Client: My target is a DUF6520 family protein from Sphingobacterium, possibly just one domain of it, and my binder is a nanobody.

Target sequence: MKTKKLNLALIAVLLGTGAVFATNNPLKQSQRYYFYNNQWNQTPPPPSEDLECNPDHTTKICSALFDSAPTTTSNDVSSNPSASSIVAGNYE

Starting nanobody: QVQLQESGGGLVQPGGSLRLSCAASGDVSSILLVGWYRQSPGKQRELVATIDSGGNTHHVYSVKGRFTISRENAKNAWYLQMNSLKPEDTGVYYCHALLRSGDQSWGQGTQVTVSS

Structure prediction before any mutation:
Amino acid sequence: MKTKKLNLALIAVLLGTGAVFATNNPLKQSQRYYFYNNQWNQTPPPPSEDLECNPDHTTKICSALFDSAPTTTSNDVSSNPSASSIVAGNYE
Amino acid sequence: QVQLQESGGGLVQPGGSLRLSCAASGDVSSILLVGWYRQSPGKQRELVATIDSGGNTHHVYSVKGRFTISRENAKNAWYLQMNSLKPEDTGVYYCHALLRSGDQSWGQGTQVTVSS
Repeated sequence: MKTKKLNLALIAVLLGTGAVFATNNPLKQSQRYYFYNNQWNQTPPPPSEDLECNPDHTTKICSALFDSAPTTTSNDVSSNPSASSIVAGNYE
Repeated sequence: QVQLQESGGGLVQPGGSLRLSCAASGDVSSILLVGWYRQSPGKQRELVATIDSGGNTHHVYSVKGRFTISRENAKNAWYLQMNSLKPEDTGVYYCHALLRSGDQSWGQGTQVTVSS
């Protein structure tokens, strides 16, 4: 799914916004994932789960941006080198 | 091991600004993640902002648009620029570093008081 080809200065040519590169870029979007129920989820925990991000878990990730769906089974920061914009903590 | 020292706290009126500094020494090149945390009177410690080794940041909702975490690689220092301060921002602010090894360090904290 990487055929959207704006790895050049043309990323936002159509809208006049964003970085201008001289290429045909695909749009590449980081998406936020949330770690609960031992897996990475695309949504925050629903209210019915009674889960809150406990920031005392300073070495773990409650949520982070990933360029593609994470496949790791641990939310340790050190185990997720591709995570960015990290909300440190653990849902519990 | 990494040692952290915060500075820049103080007393300020609502609407004012402060810049907190976190200076690191020791094995600084192994730092994966730096975070600012705060503990307000009568509350649990909370995350304020993070910055990773690639410079990617996150700010919690209550400070987004008012606080900015940043780093200065040449000085092994991280900053929290705090603008439009409110009384609810009062608390002890801590710098935290997580190392690639899994080890972590805390500074001793710096007091921020926002009061008229």

How does the starting design sit?

Consultant: All structures and outcomes here are computed, and none is measured in an assay. Numbering is sequential along each chain, not by an antibody scheme.

The nanobody meets three patches. At the target's Asp56–Thr59 loop, its framework Arg45 forms a salt bridge with Asp56, while Tyr37, Trp106 and CDR3 gather around Thr58. Along the target's Ser84–Val87 stretch lie CDR2, Leu33 and Leu47. The nanobody's Leu32 and Leu98 reach the target's helical Ser78 and Val77, respectively.

Client: What does N56H+Q104L do?

Consultant: In CDR2, Asn56 rests against the target's Ser84. In CDR3, Gln104 hydrogen-bonds to the target's Thr58 and touches Thr59. The mutant is expected to be a much weaker binder, with no reliable placement. Leucine cannot make that side-chain bond, though the two edits' effects are inseparable here.

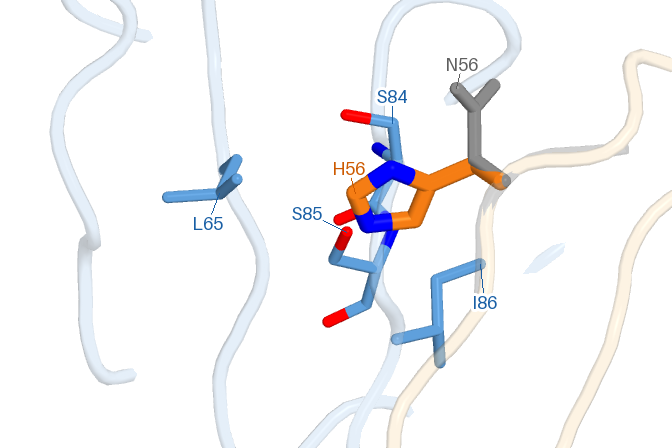
N56H near the target's Leu65 and Ser84–Ile86, with the old side chain gray, the new one orange and target residues blue. The close-ups each come from a single predicted structure, whose polar contacts are dashed; the discussion ignores those that don't recur across predictions.

Client: What about H96L?

Consultant: His96, in CDR3, lies against the target's Thr58 and hydrogen-bonds to it. The modelled interface deteriorates sharply, leaving the pose uncertain. Leucine probably replaces neither the ring's flat shape nor its polarity beside a hydroxyl.

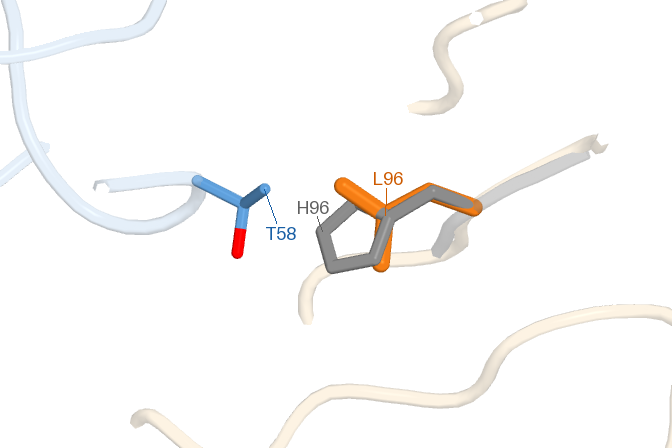
H96L beside the target's Thr58.

Client: And N56R?

Consultant: This replaces the asparagine next to the target's Ser84. The edit is predicted to be harmless but no real gain, so the start remains the running best. The nanobody adopts a different pose, in which Arg56 has no consistent partner, so this says little about arginine's fit at the original spot.

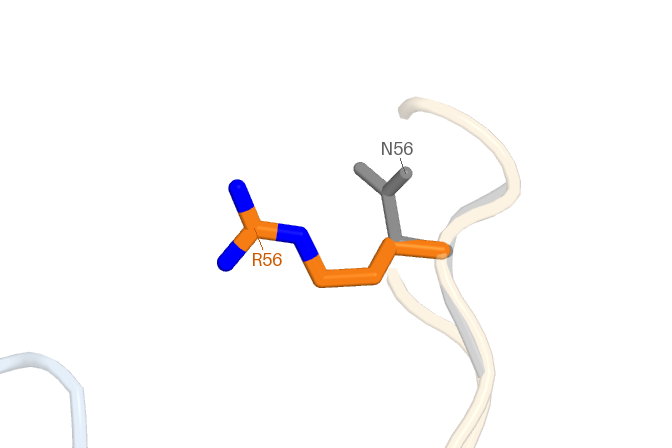
N56R with the old binder laid onto the new pose, and no target residue close enough to draw.

Client: How does T50E fare?

Consultant: Thr50, in CDR2, hydrogen-bonds to the backbone of the target's Ile86. The modelled interaction gets far weaker, and no dependable pose emerges. Glutamate is longer and lacks a hydroxyl donor, so it likely loses that bond and crowds a charge against nonpolar residues.

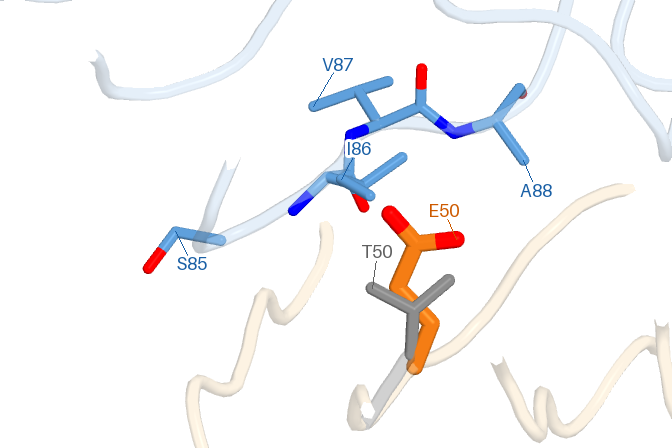
T50E beside the target's Ser85, Ile86, Val87 and Ala88.

Client: What happens with G102P+Q104I?

Consultant: Gly102, in CDR3, only grazes the target's Thr59, and Gln104 bonds to Thr58. The pair is predicted to be very harmful, and the binder's position becomes unclear. Proline may constrain the loop, while isoleucine removes a polar group; either could be responsible.

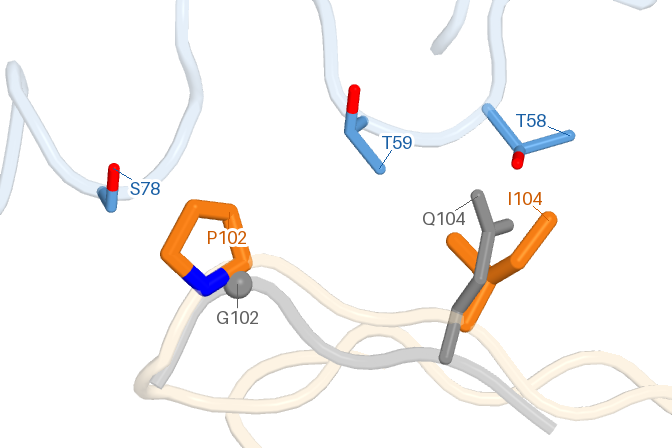
G102P+Q104I near the target's Thr58, Thr59 and Ser78.

Client: And D52E?

Consultant: Asp52, in CDR2, just brushes the target's Ala83, Ser84 and Ser85. This mutant is a far poorer predicted binder, without a trustworthy pose. Such faint contacts don't explain the loss, though there may be no room for an extra methylene.

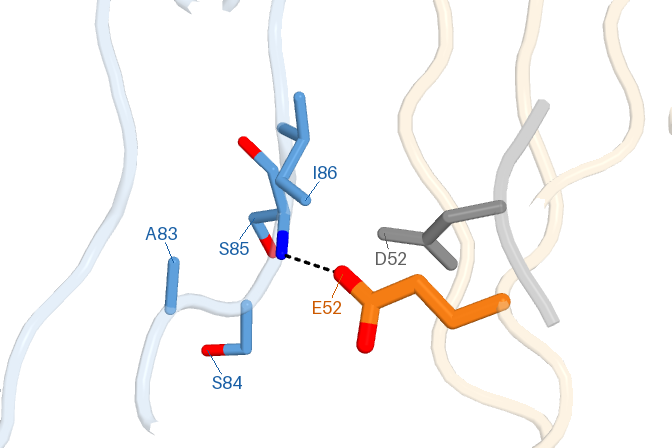
D52E alongside the target's Ala83–Ile86.

Client: What of L32F+L98Y?

Consultant: Leu32, in CDR1, leans on the target's Ser78, and Leu98, in CDR3, sits between its Thr59 and Val77. The modelled interface deteriorates badly, with no settled arrangement. Two aromatic rings may overfill this area, but neither is tested alone.

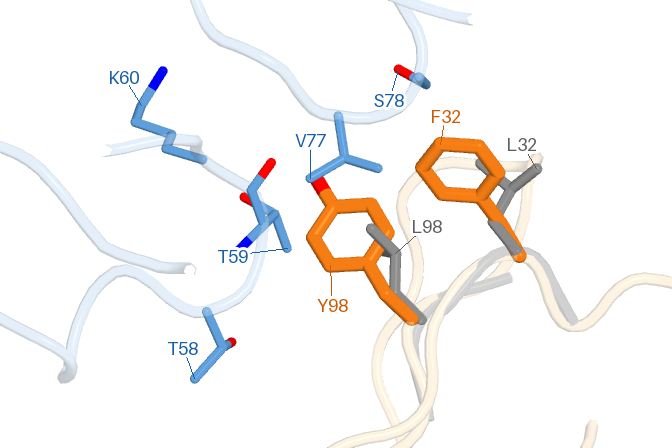
L32F+L98Y near the target's Thr58–Lys60, Val77 and Ser78.

Client: How about Q104V?

Consultant: This changes only the glutamine that meets the target's Thr58 and Thr59. The mutant is expected to be a much weaker binder and cannot be placed reliably. Valine is short and nonpolar, suggesting that reach and hydrogen bonding matter here.

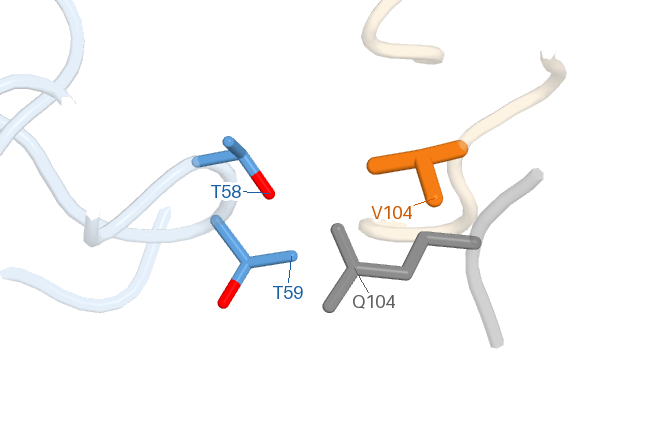
Q104V beside the target's Thr58 and Thr59.

Client: And L32V+T57E?

Consultant: Leu32 contacts the target's Ser78, while Thr57, in CDR2, bonds through its backbone to the target's Ser85. The modelled interaction gets weaker. Glu57 keeps the backbone bond, but Val32 only skims the target's Val77. Reduced packing is a plausible cause, although the new charge could contribute.

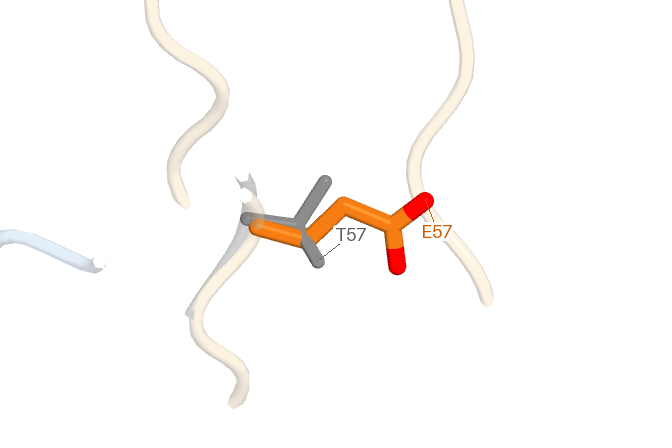
T57E, with no target residue close enough to draw.

Client: What does N56H+Q104E give?

Consultant: Asn56 touches the target's Ser84, and Gln104 engages Thr58 and Thr59. The modelled interface improves, making this the running best. His56 and Glu104 retain those same contacts, while the nanobody's His96 loses its hydrogen bond to Thr58. A carboxylate may accept the threonine's hydrogen bond more strongly than an amide, but this pair cannot apportion the credit.

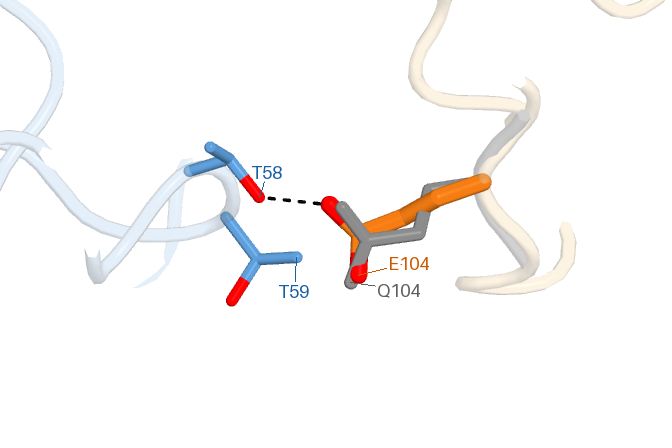
Q104E beside the target's Thr58 and Thr59.

Client: On that design, what about L32E?

Consultant: Leu32 now nestles against both Val77 and Ser78 of the target. The edit is predicted to be severely harmful, leaving no convincing pose. A charged group is probably a poor neighbour for valine's nonpolar surface.

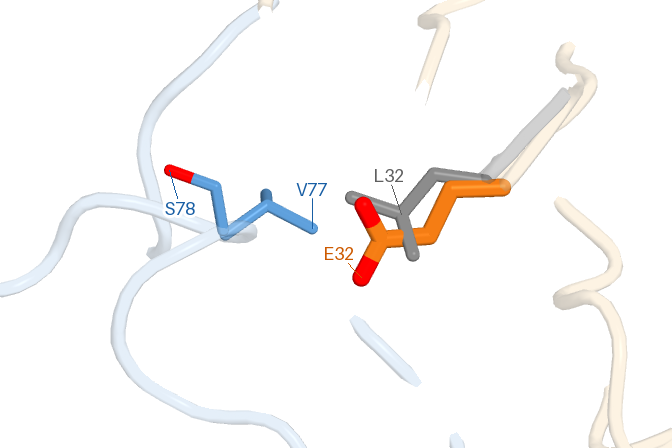
L32E near the target's Val77 and Ser78.

Client: And E104Q, keeping His56?

Consultant: Glu104 bonds to the target's Thr58 and lies against Thr59. The mutant is a poorer predicted binder than the running best. Gln104 makes the same contacts, and His96 regains its bond to Thr58. This isolates a benefit from glutamate, presumably through its charge, and shows that an extra hydrogen bond need not mean a better design.

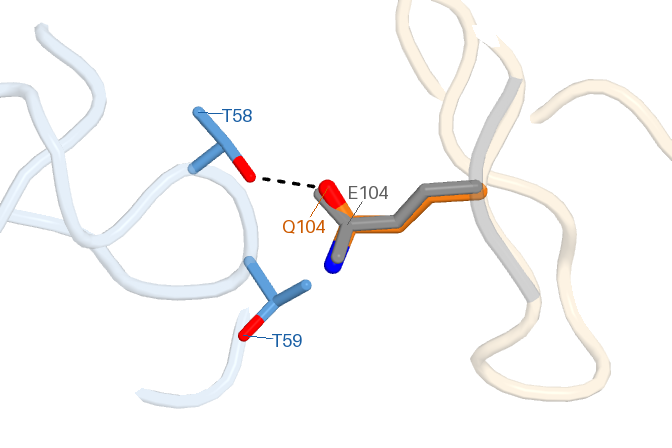
E104Q beside the target's Thr58 and Thr59.

Client: How does D52Y do?

Consultant: Asp52 still makes only glancing contact with the target's Ala83–Ser85. The modelled interaction gets much weaker, and the pose is unresolved. Both glutamate and tyrosine are larger than aspartate, so tight space or a role in shaping CDR2 could account for both results.

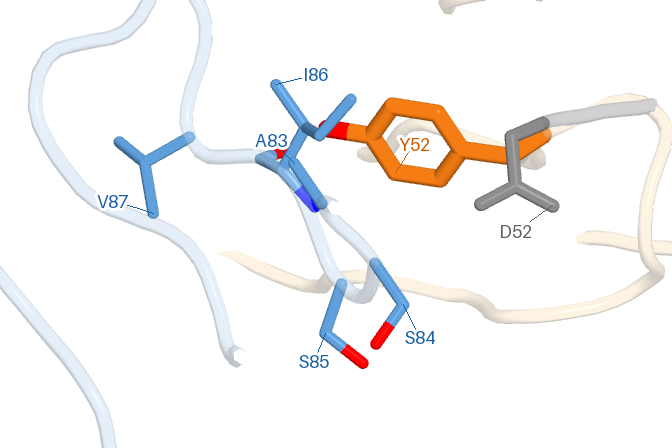
D52Y alongside the target's Ala83–Val87.

Client: What about E104I?

Consultant: This replaces the carboxylate bonded to the target's Thr58. The modelled interface deteriorates greatly, with no credible placement. Like valine, isoleucine offers the threonine's hydroxyl no partner, which probably outweighs any nonpolar contact it could add.

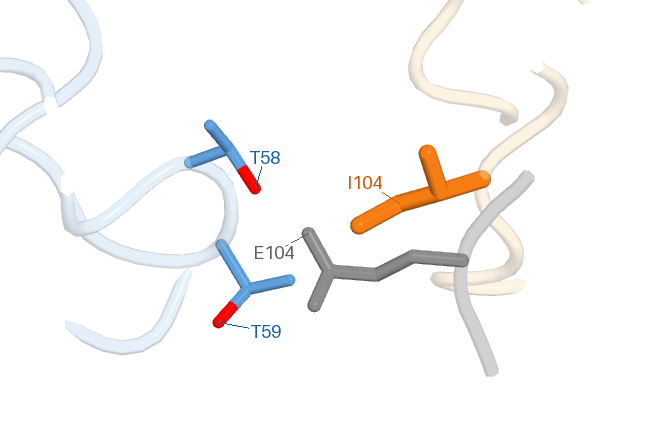
E104I beside the target's Thr58 and Thr59.

Client: And H56S+E104H?

Consultant: His56 rests on the target's Ser84, and Glu104 meets Thr58 and Thr59. This mutant is expected to be a far weaker binder, its position uncertain. Serine offers less surface, and histidine, although polar, lacks glutamate's reach and negative charge. Either edit might be the cause.

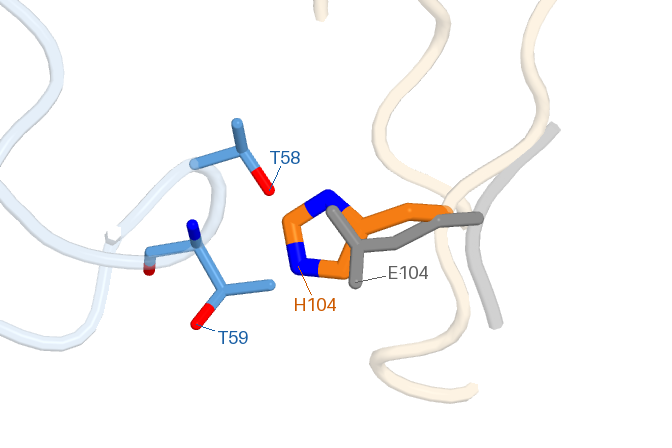
E104H beside the target's Thr58 and Thr59.

Client: What does L33G do?

Consultant: Leu33, in CDR1, spans the target's Val77 and Ile86 in the running best. Removing its side chain is predicted to be very harmful, and no stable picture of the complex emerges. Glycine likely leaves a gap between those nonpolar residues and may loosen the loop.

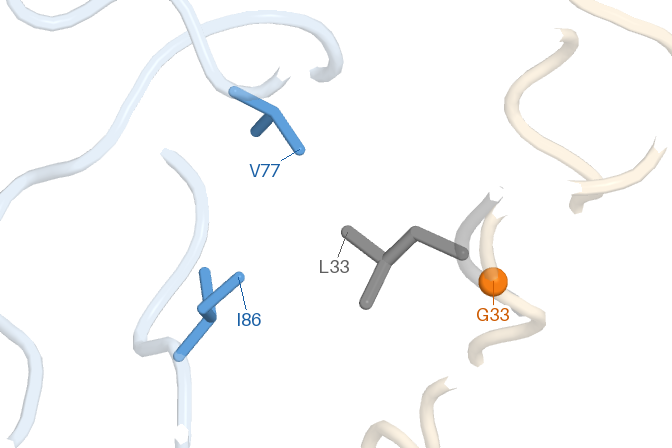
L33G near the target's Val77 and Ile86.

Client: And L32I?

Consultant: Leu32 lies against the target's Val77 and Ser78. The mutant is a better predicted binder and becomes the running best. Ile32 has the same partners, so the contacts don't explain the gain. It keeps leucine's size and nonpolar character, and its branching may simply fit the helix better.

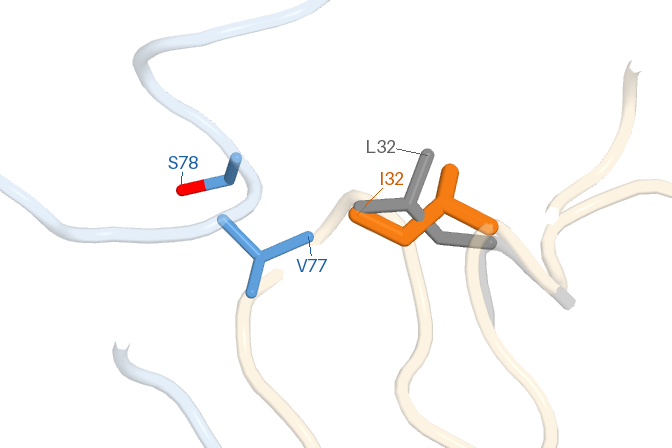
L32I against the target's Val77 and Ser78.

Client: With Ile32 in place, what about G102D?

Consultant: Gly102 hardly reaches the target's Thr59. The modelled interaction gets stronger, and the edit is kept. Asp102 hydrogen-bonds to the target's Ser78, so the likely gain is a new polar anchor from a position that previously had no side chain.

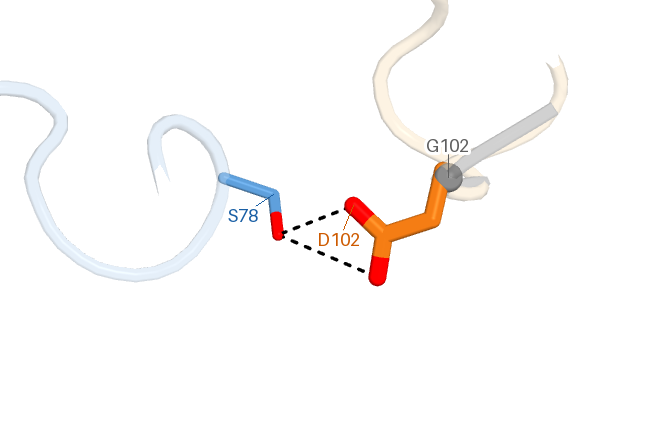
G102D beside the target's Ser78.

Client: Which design is best overall?

Consultant: The one carrying L32I+N56H+G102D+Q104E. It is expected to be a much stronger binder than the start, and its interface is modelled with confidence. Its framework Gln44 also hydrogen-bonds to the target's Asn54 and Asp56.

Final nanobody: QVQLQESGGGLVQPGGSLRLSCAASGDVSSIILVGWYRQSPGKQRELVATIDSGGHTHHVYSVKGRFTISRENAKNAWYLQMNSLKPEDTGVYYCHALLRSDDESWGQGTQVTVSS

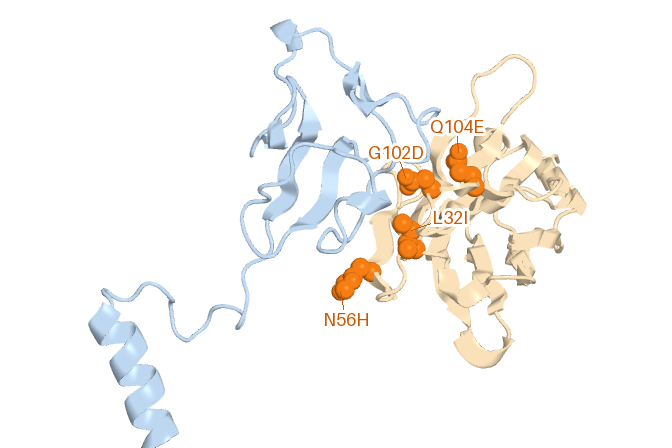
The whole final complex, with the target pale blue, the binder pale orange and side chains that differ from the start as orange spheres.

Client: So what does this target want from a binder?

Consultant: The predictions favor acidic partners for its hydroxyls: the binder's Glu104 for Thr58 and Asp102 for Ser78, with His96 kept beside Thr58. For the target's Val77 and Ile86, they favor medium-sized aliphatic side chains, namely Ile32 and Leu33. Along its Ser84–Val87 stretch, they favor keeping the binder's Thr50 for the bond to the target backbone, with the compact Asp52 nearby.

The binder's His56 and Leu98 belong to the best design, but their own contributions are not isolated. Its Tyr37, Arg45, Leu47, His58 and Trp106 also carry the interface and are never varied.

On the binder, the predictions argue against nonpolar replacements at 96 or 104, glutamate at 32 or 50, larger side chains at 52, and stripping away the side chain at 33.